Editing an antibody Fv against a carboxypeptidase regulatory-like domain-containing protein

An arginine in a loop is the most distinctive residue of this site on the target, a carboxypeptidase regulatory-like domain-containing protein. Both chains of the starting antibody Fv reach it. All structures and binding changes described here are computed by a model, and none has been measured.

Target sequence: MLRRALVFRSLSIAISVAAFGCGGAADGPPREPVYGAVTFDGKPLEKGLITFTPANGGELVVSGLILDGQFSLTREEGPGLGPHRVDIWSKQATGRILPNPDDPGNPVPEQKEVIPPQFNINSRLAADVAQGGDNKFDYDLRPAAGTAKKLALKSKR

Starting design: VH: QVQLVQSGAEVKKPGASVKVSCKASGYTFTDHSLNWMRQAPGQGLEWMGWIQPSYEFPTYADKFQGRVTFTLDTSISTAYMELSRLRSDDTAVYYCAREEKKTIFAFVLDIWGQGTLVTVSS VL: DVVMTQSPLSLPVTLGQPASISCRSSQSPGNPNVVIVYHWYLQKPGQSPQLLIYEVSNRASGVPDRFSGSGSGTDFTLKISRVEAEDVGVYYCMQDYLNLLTFGQGTKLEIK

In silico complex, binder last:
Amino acid sequence: MLRRALVFRSLSIAISVAAFGCGGAADGPPREPVYGAVTFDGKPLEKGLITFTPANGGELVVSGLILDGQFSLTREEGPGLGPHRVDIWSKQATGRILPNPDDPGNPVPEQKEVIPPQFNINSRLAADVAQGGDNKFDYDLRPAAGTAKKLALKSKR
Amino acid sequence: QVQLVQSGAEVKKPGASVKVSCKASGYTFTDHSLNWMRQAPGQGLEWMGWIQPSYEFPTYADKFQGRVTFTLDTSISTAYMELSRLRSDDTAVYYCAREEKKTIFAFVLDIWGQGTLVTVSS
Amino acid sequence: DVVMTQSPLSLPVTLGQPASISCRSSQSPGNPNVVIVYHWYLQKPGQSPQLLIYEVSNRASGVPDRFSGSGSGTDFTLKISRVEAEDVGVYYCMQDYLNLLTFGQGTKLEIK
Repeated sequence: MLRRALVFRSLSIAISVAAFGCGGAADGPPREPVYGAVTFDGKPLEKGLITFTPANGGELVVSGLILDGQFSLTREEGPGLGPHRVDIWSKQATGRILPNPDDPGNPVPEQKEVIPPQFNINSRLAADVAQGGDNKFDYDLRPAAGTAKKLALKSKR
Repeated sequence: QVQLVQSGAEVKKPGASVKVSCKASGYTFTDHSLNWMRQAPGQGLEWMGWIQPSYEFPTYADKFQGRVTFTLDTSISTAYMELSRLRSDDTAVYYCAREEKKTIFAFVLDIWGQGTLVTVSS
Repeated sequence: DVVMTQSPLSLPVTLGQPASISCRSSQSPGNPNVVIVYHWYLQKPGQSPQLLIYEVSNRASGVPDRFSGSGSGTDFTLKISRVEAEDVGVYYCMQDYLNLLTFGQGTKLEIK
């Protein structure tokens, strides 16, 4: 049983427009396109990853990119029907530069996960994917009261 | 057997700090979040926050923000809760509890430590 | 802030009789993209709390089938079909909203 009530009105159909046609039923469970918006601390999430994991025993796990607060998965890329858990991730540069053991002459920016774990490893975010429906899902990622800040990681020791 | 064993009772004066330990055994420490609760005498349970060992991201309830710190020592499977600037109304039994995933959305507190009485008095 | 309100706060019951505890969340109608999860815990005298019911209606391992949970929306009920002496303790409902946990005040069940 799922609960609802988040209001965002942002529609952007990115690159992921799928062709109609022959993705056959024999290739696994029916898939549906999904799209929507993601904000973090009231601003569009510039870059991230969104993952859909079936809640009712299915095995089809899919992911998409979040760009400028928008994601869009075509029918061929999208999840199956029914309820899914949604995980959202976003690695961001910390401003520090680290040694690169694979290429020592070219150090790399340090990157750390900035999305709090209640939106990914312990997520309660959901999407209930309907057949033939408008599968728009918006996520407003705000720390609830008492949530650790999105300090760029445990760079302090 | 899975268990959480907490440090012993403490008596503190107002303004001091207390650090309660919670040692885990019988499971892979980094696979589970730990939550901290307290229970004042004759009162109900109050959630203080949680920490995920694999992320090292603590989350604190608003009431405790700025006074509580959760830390871990994964080498000895031990979690710590430190509460500073103690007041007499911080007198309570403090519990750690393991979070266990039961369903895709249900995470429960399935194993609790025995509790640590912290008494704050002048 | 979310408040979980239990009723009654004190519940004296005759052995063998049914008992019912209600729990209400002050949470507004839910975010359609967030699942809010509800559980019940029991704290027997002198013990740490233990999981009783998870996700509204599922009994935890080892919990007798005389315990049942039900509810929807913001209103939930724990029932004991026939109270036994071992059921004495304080019952807590708990809401999990985005990993923020809120306990009800507790309902103390006693044998008359």

Binder residues carry H: for the heavy chain or L: for the light chain, and target residues have no prefix. Numbering runs sequentially along each chain, without an antibody numbering scheme.

At the start, that arginine, R124, forms salt bridges with H:E99 and L:D96 and lies against H:F105 and H:F107. CDR-H2 covers P116, P117 and I121, CDR-H3 extends to A55 and R85, and CDR-L1 pairs with the backbone of R124 and A126. Each mutant is made from the running best, initially the starting design, and compared with it.

1. Is H:Q52L + H:F57Y + L:V35D + L:N99D affinity-enhancing, affinity-reducing or neutral? Prediction: Strongly affinity-reducing. In the starting design, H:Q52 and H:F57 of CDR-H2 cover I121 and the P116–P117 pair respectively. L:V35 bonds to R124 backbone to backbone, and L:N99 touches Q118. The mutant cannot be placed reliably on the target, so there are no new contacts to explain the loss. The starting design stays.

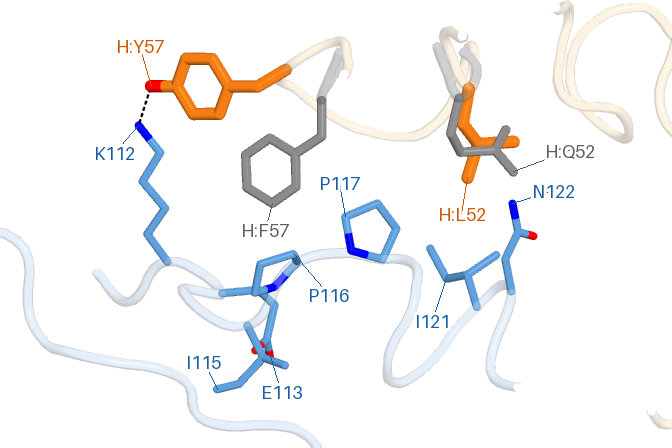
H:F57Y and H:Q52L near P116, P117 and I121, with old side chains in gray, new ones in orange and target residues in blue. Throughout, dashed lines are the polar contacts of just the one model drawn; the text counts only contacts that most of the models share.

2. Is it true that H:P58I + L:N99G would leave binding unaffected? Prediction: No, binding would rise. H:P58 in CDR-H2 only grazes A148, whereas isoleucine makes a backbone hydrogen bond with it. Proline lacks an amide hydrogen and restricts the backbone, so replacing it may ease this pairing. In CDR-L3, glycine gives up the Q118 contact and just brushes R124. The pose shifts, bringing H:F57 against I115 and H:F105 against A55. Either edit could be responsible, and both are carried forward.

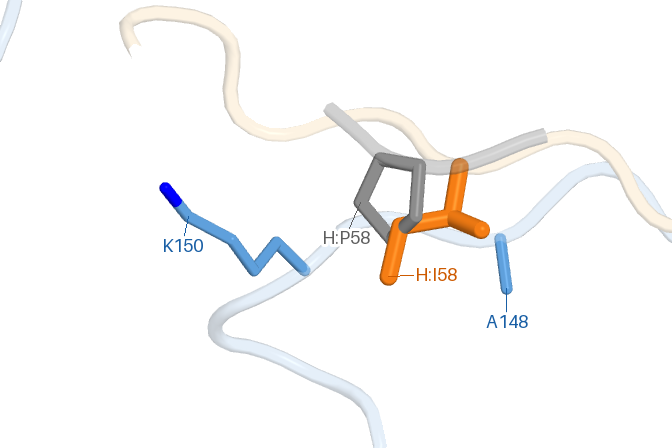
H:P58I with target residues A148 and K150.

3. What's the effect of H:Y55W + H:T59N on binding? Prediction: Neutral. Both edits lie in CDR-H2. Tryptophan keeps the tyrosine's contact with I121, loses P117 and adds a backbone hydrogen bond to K150. H:N59 bonds to T147, which the threonine only skims, while H:F105 leaves A55. The new bonds may merely offset the lost packing, and neither edit is kept.

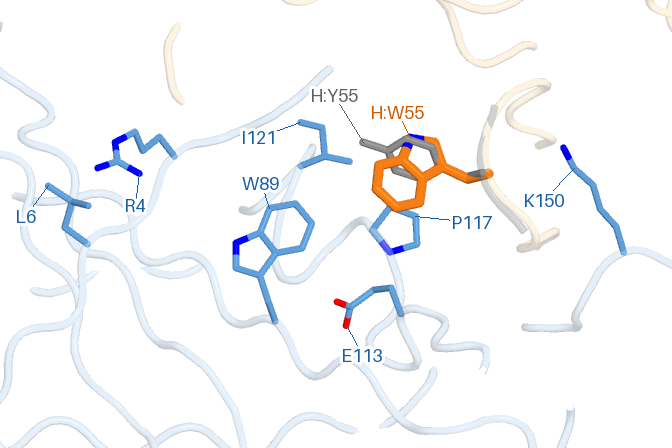
H:Y55W with target residues E113, P117, I121 and K150.

4. Assuming H:F107Q + L:V35W were built, would it beat the running best? Prediction: Probably not; it would fall short. H:F107 in CDR-H3 rests against N122 and R124, but glutamine retains only R124. The pose moves, and H:E99 loses its hydrogen bond to N122. In CDR-L1, tryptophan preserves the backbone bond with R124 and adds packing there, apparently too little to make up for the loosened hold on N122. The edits are dropped.

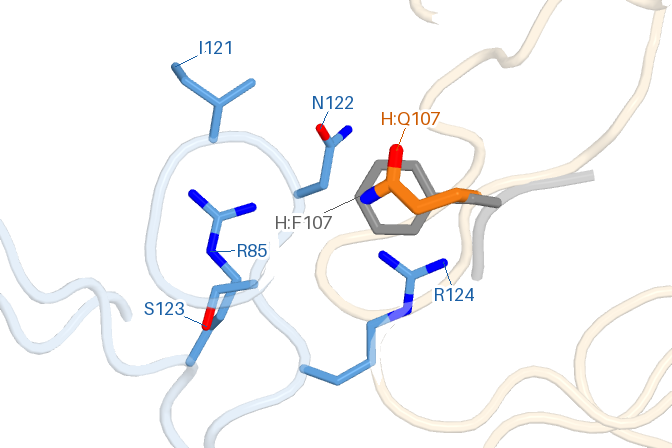
H:F107Q with target residues N122, S123 and R124.

5. Does H:S33M + H:Y55M favour binding or disfavour it? Prediction: Favours it. The short H:S33 in CDR-H1 hardly reaches N122, while methionine lies against both N122 and P117. H:M55 keeps the tyrosine's contacts with P117 and I121 and extends to E113. H:Q52 also gains a hydrogen bond to N122. Flexible, largely nonpolar side chains may mould well to this surface, though their separate contributions are unknown. Both join the running best.

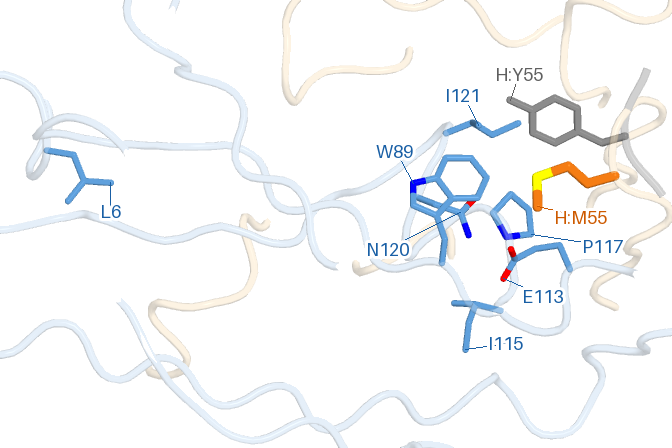
H:Y55M with target residues E113, P117 and I121.

6. Is the H:F57Y + H:F107K version a better binder than the running best? Prediction: No, it's a far poorer binder. H:F57 spans V114 through P117, along with A148 and K149. Tyrosine hydrogen-bonds to the V114 backbone but gives up packing against V114 and A148, and the salt bridge from H:E56 to K112 disappears. H:K107 still meets N122 and R124 and adds a bond to the S123 backbone, yet it puts a positive charge beside R124. Repulsion and poorer CDR-H2 packing may both contribute. Neither edit is kept.

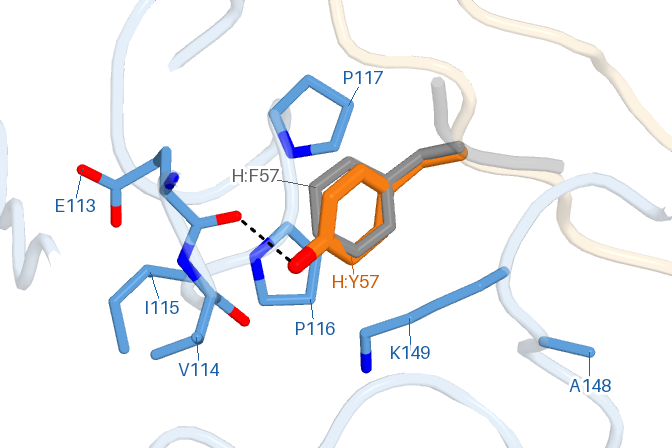
H:F57Y with target residues V114, P116, P117, A148 and K149.

7. Is H:F105T + L:D96I affinity-enhancing, affinity-reducing or neutral? Prediction: Strongly affinity-reducing. H:F105 in CDR-H3 contacts A55, R85, R124 and A126, whereas the smaller threonine only brushes A55 and R85. In CDR-L3, isoleucine removes the L:D96 salt bridge to R124 and finds no lasting contact. H:Y60 also loses its backbone bond with G146. Stripping both packing and charge pairing from R124 plausibly explains the large drop. The running best stands.

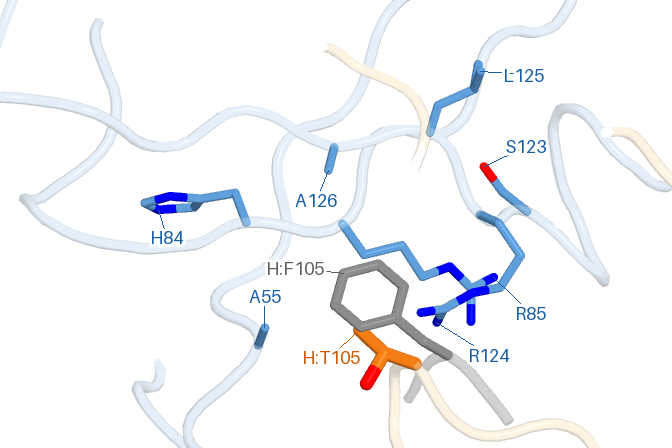
H:F105T with target residues A55, R85, R124 and A126.

8. Is it true that H:F57W + H:F105L would leave binding unaffected? Prediction: Yes, essentially unaffected. Tryptophan covers much the same patch as H:F57, exchanging V114 for T147. Leucine holds A55 and R85 but releases R124 and A126. Elsewhere L:V35 settles against R124, while H:E56 loses K112, H:I58 loses L151 and L:L98 loses F119. Keeping sizeable hydrophobic side chains at both positions may be what makes the pair tolerable. It is not carried forward.

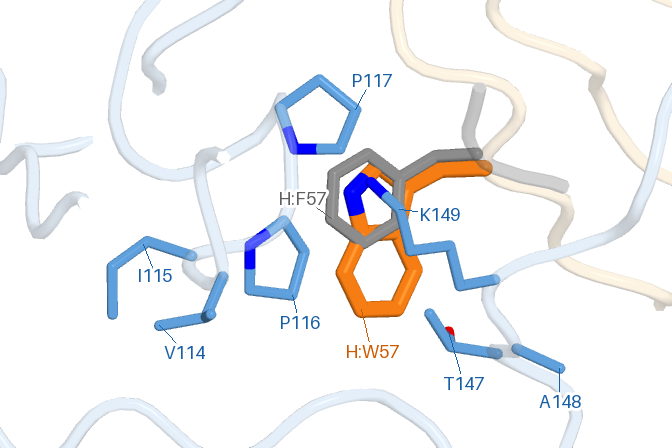
H:F57W with target residues V114, P116, P117 and T147.

9. What's the effect of L:D96Q + L:G99Q on binding? Prediction: Negative. L:Q96 still touches R124, but its neutral amide cannot replace the aspartate's salt bridge. L:Q99 reaches Q118 and A144, where glycine only grazes R124. L:L98 trades its F119 contact for a backbone hydrogen bond to R124, and H:F107 comes away from that arginine. The lost charge pair is a likely cause, though it is not tested alone. Both edits are discarded.

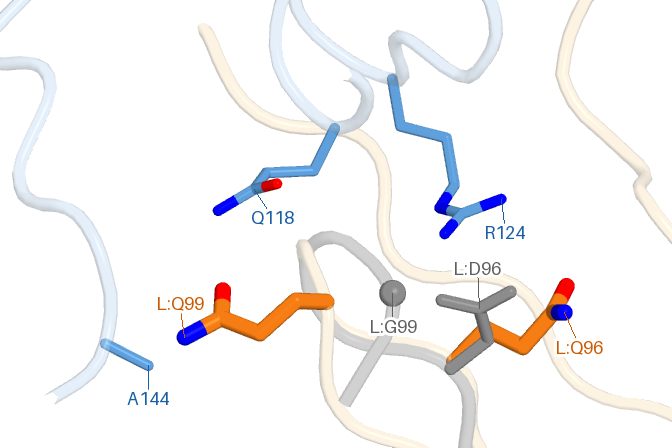
L:G99Q and L:D96Q with target residues Q118, R124 and A144.

10. Assuming H:M55N + H:I104E were built, would it beat the running best? Prediction: Probably not; they'd be even. H:I104 in CDR-H3 lies against A55 and R85, and glutamate keeps A55 while forming a salt bridge with R85. Asparagine exchanges the H:M55 contacts with E113, P117 and I121 for a backbone hydrogen bond to K149. The pose shifts, and H:I58 moves from L151 to K150. A gain in charge pairing may cancel a loss in packing. The running best is unchanged.

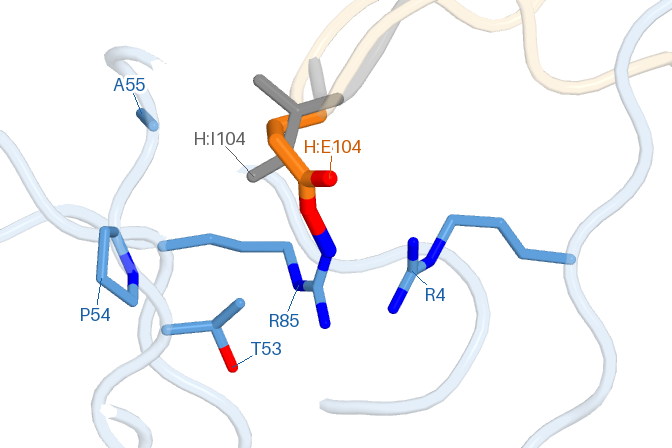
H:I104E with target residues T53, A55 and R85.

11. Does H:M55F + H:F57Y + H:I58T + H:F107Y favour binding or disfavour it? Prediction: Disfavours it. H:F55 retains only I121 of the methionine's partners. H:Y57 bonds to the V114 backbone but loses I115, A148 and K149, and H:T58 keeps the A148 backbone bond while losing L151. H:Y107 preserves the old contacts and adds a bond to the I121 backbone, but H:Y60 loses its bond with G146. The new hydroxyl groups seem not to repay the thinner CDR-H2 packing. None of the edits is kept.

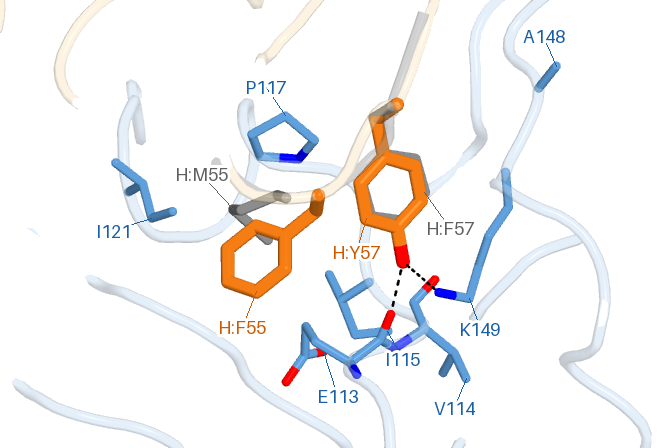
H:F57Y and H:M55F with target residues E113, V114, P117 and I121.

12. Is the H:F107E + H:D110A + L:N33Q + L:V37L version a better binder than the running best? Prediction: Yes, it's the better binder. H:E107 maintains the phenylalanine's packing against N122 and R124 and adds a hydrogen bond to N122. Its charge may suit the arginine, although no salt bridge appears. In CDR-L1, L:L37 reaches R124, which the shorter valine does not. L:Q33 keeps the A126 backbone bond and the Y139 contact, trading a bond to the D138 backbone for packing against F137. Neither H:D110 nor its replacement steadily touches the target. Elsewhere H:E56 pairs with the K150 backbone, H:I58 moves from L151 to K150, and H:F105 leaves A55. The credit cannot be divided, and all four edits are carried forward.

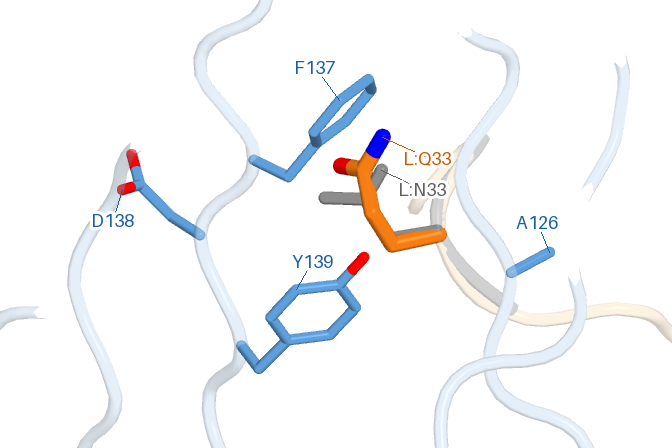
L:N33Q with target residues A126, F137, D138 and Y139.

13. Is H:T59N + H:I104F + L:Q33W + L:L37E affinity-enhancing, affinity-reducing or neutral? Prediction: Strongly affinity-reducing. H:N59 keeps the T147 hydrogen bond and engages that residue more closely, and L:W33 reproduces the glutamine's contacts. H:F104 adds P54 but loses a backbone bond to R85. L:E37 scarcely reaches R124, despite its complementary charge. The pose shifts, costing H:E56 its backbone bond with K150, H:I58 its K150 contact and H:F57 its V114 contact. That rearrangement and the missing leucine packing may explain the fall. The running best stays.

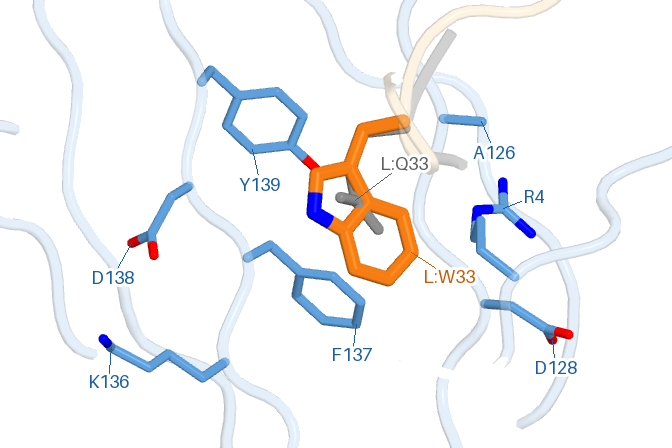
L:Q33W with target residues A126, F137 and Y139.

14. Is it true that H:F105D + L:Q33W + L:I36Q + L:D96W would leave binding unaffected? Prediction: No, binding would drop sharply. In the running best, H:F105 covers R85, R124 and A126, and L:D96 pairs with R124. L:Q33 meets A126, F137 and Y139, while L:I36 has no stable contact. No trustworthy arrangement emerges for the mutant, so blaming the lost ring and salt bridge is only an inference from the old contacts. The edits are dropped.

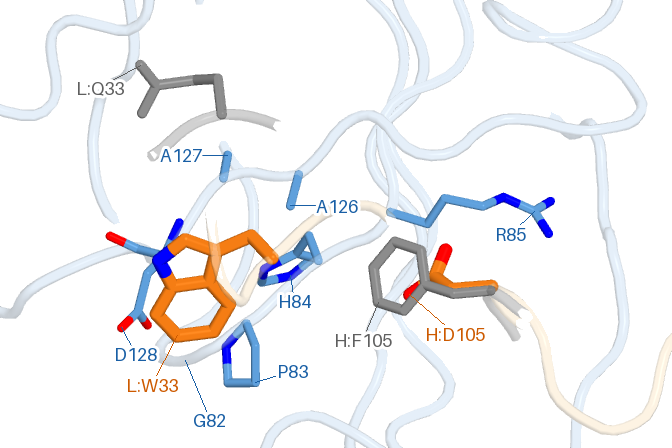
L:Q33W and H:F105D, with the mutant laid onto the earlier design's pose, near target residues H84, R85 and A126.

15. What's the effect of H:T103M + H:F105D on binding? Prediction: Negative. H:T103 in CDR-H3 makes no lasting contact, and neither does methionine. H:D105 loses all the phenylalanine's contacts and pairs with neither R85 nor R124. H:I104 also loses its packing against R85, and gains elsewhere, including a backbone bond from H:L72 to K154, do not rescue the mutant. The aspartate is the likelier culprit, since arginines offer broad surfaces that a ring can cover and a short acid cannot. Neither edit is kept.

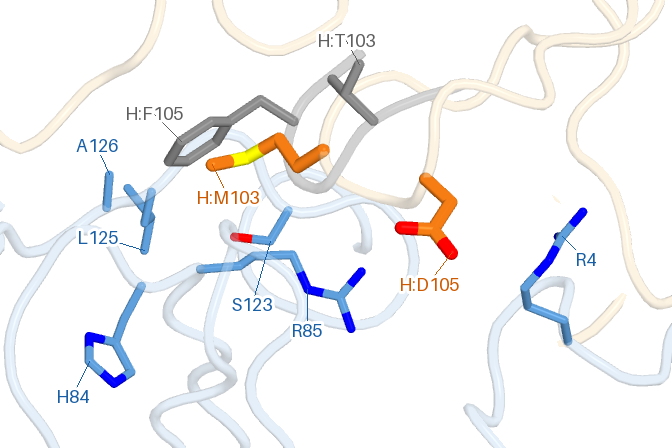
H:F105D and H:T103M, with the old binder laid onto the new pose, near target residues R85, S123 and A126.

16. Assuming H:F57N + L:L37Q were built, would it beat the running best? Prediction: Probably not; it would fall short. H:F57 covers V114 through P117 and K149, but asparagine retains only P117. Glutamine loses the L:L37 contact with R124. H:E99 gains a salt bridge to R124, yet H:F105 leaves it, and the H:E56 backbone bond and H:I58 packing at K150 both go. Each polar replacement removes hydrophobic contact, which probably underlies the decline. The edits are not adopted.

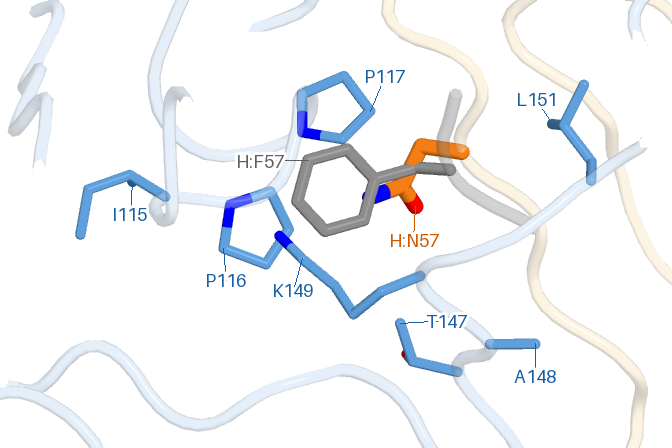
H:F57N with target residues I115, P116, P117 and K149.

The overall best is mutant 12, which carries H:S33M + H:Y55M + H:P58I + H:F107E + H:D110A + L:N33Q + L:V37L + L:N99G. It is predicted to bind far better than the starting design, and its interface is modelled with confidence.

Final design: VH: QVQLVQSGAEVKKPGASVKVSCKASGYTFTDHMLNWMRQAPGQGLEWMGWIQPSMEFITYADKFQGRVTFTLDTSISTAYMELSRLRSDDTAVYYCAREEKKTIFAEVLAIWGQGTLVTVSS VL: DVVMTQSPLSLPVTLGQPASISCRSSQSPGNPQVVILYHWYLQKPGQSPQLLIYEVSNRASGVPDRFSGSGSGTDFTLKISRVEAEDVGVYYCMQDYLGLLTFGQGTKLEIK

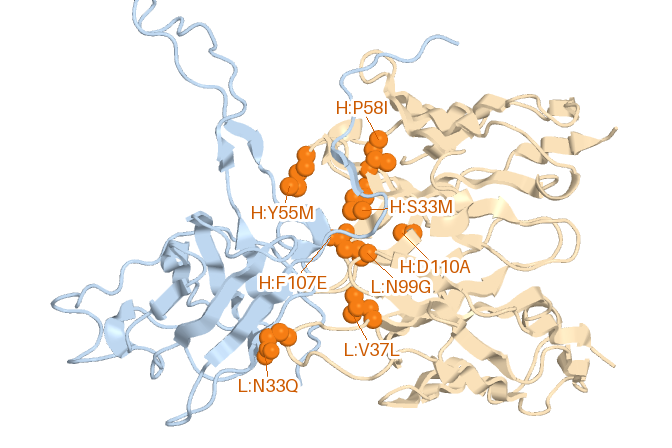
The whole final complex, with the target in pale blue, the binder in pale orange and side chains that differ from the start as orange spheres.

What does this target want from a binder? Every mutant combines edits, so preferences at single positions are inferences. Around R124, the predictions favour a salt bridge from L:D96, with hydrophobic cover from L:L37 and H:F105, where leucine also appears tolerable. They favour H:E107, which touches R124 while hydrogen-bonding to N122, and H:M33 and H:Q52 also engage N122. L:Q33 and L:V35 supply backbone bonds to A126 and R124.

Along V114 to P117, the predictions favour phenylalanine or tryptophan at H:57. Next to it, H:I58 allows backbone pairing with A148. Methionine suits H:55, although that position seems less demanding, and H:104 appears to accept either isoleucine or glutamate against R85.

The predictions argue against replacing L:D96, putting a positive charge at H:107, or using small polar residues at H:57 and H:105 or polar ones at L:37. Tyrosine at H:57 appears only in mutants that fall behind. Added hydrogen bonds tend to bring no predicted gain when existing packing is given up to make them.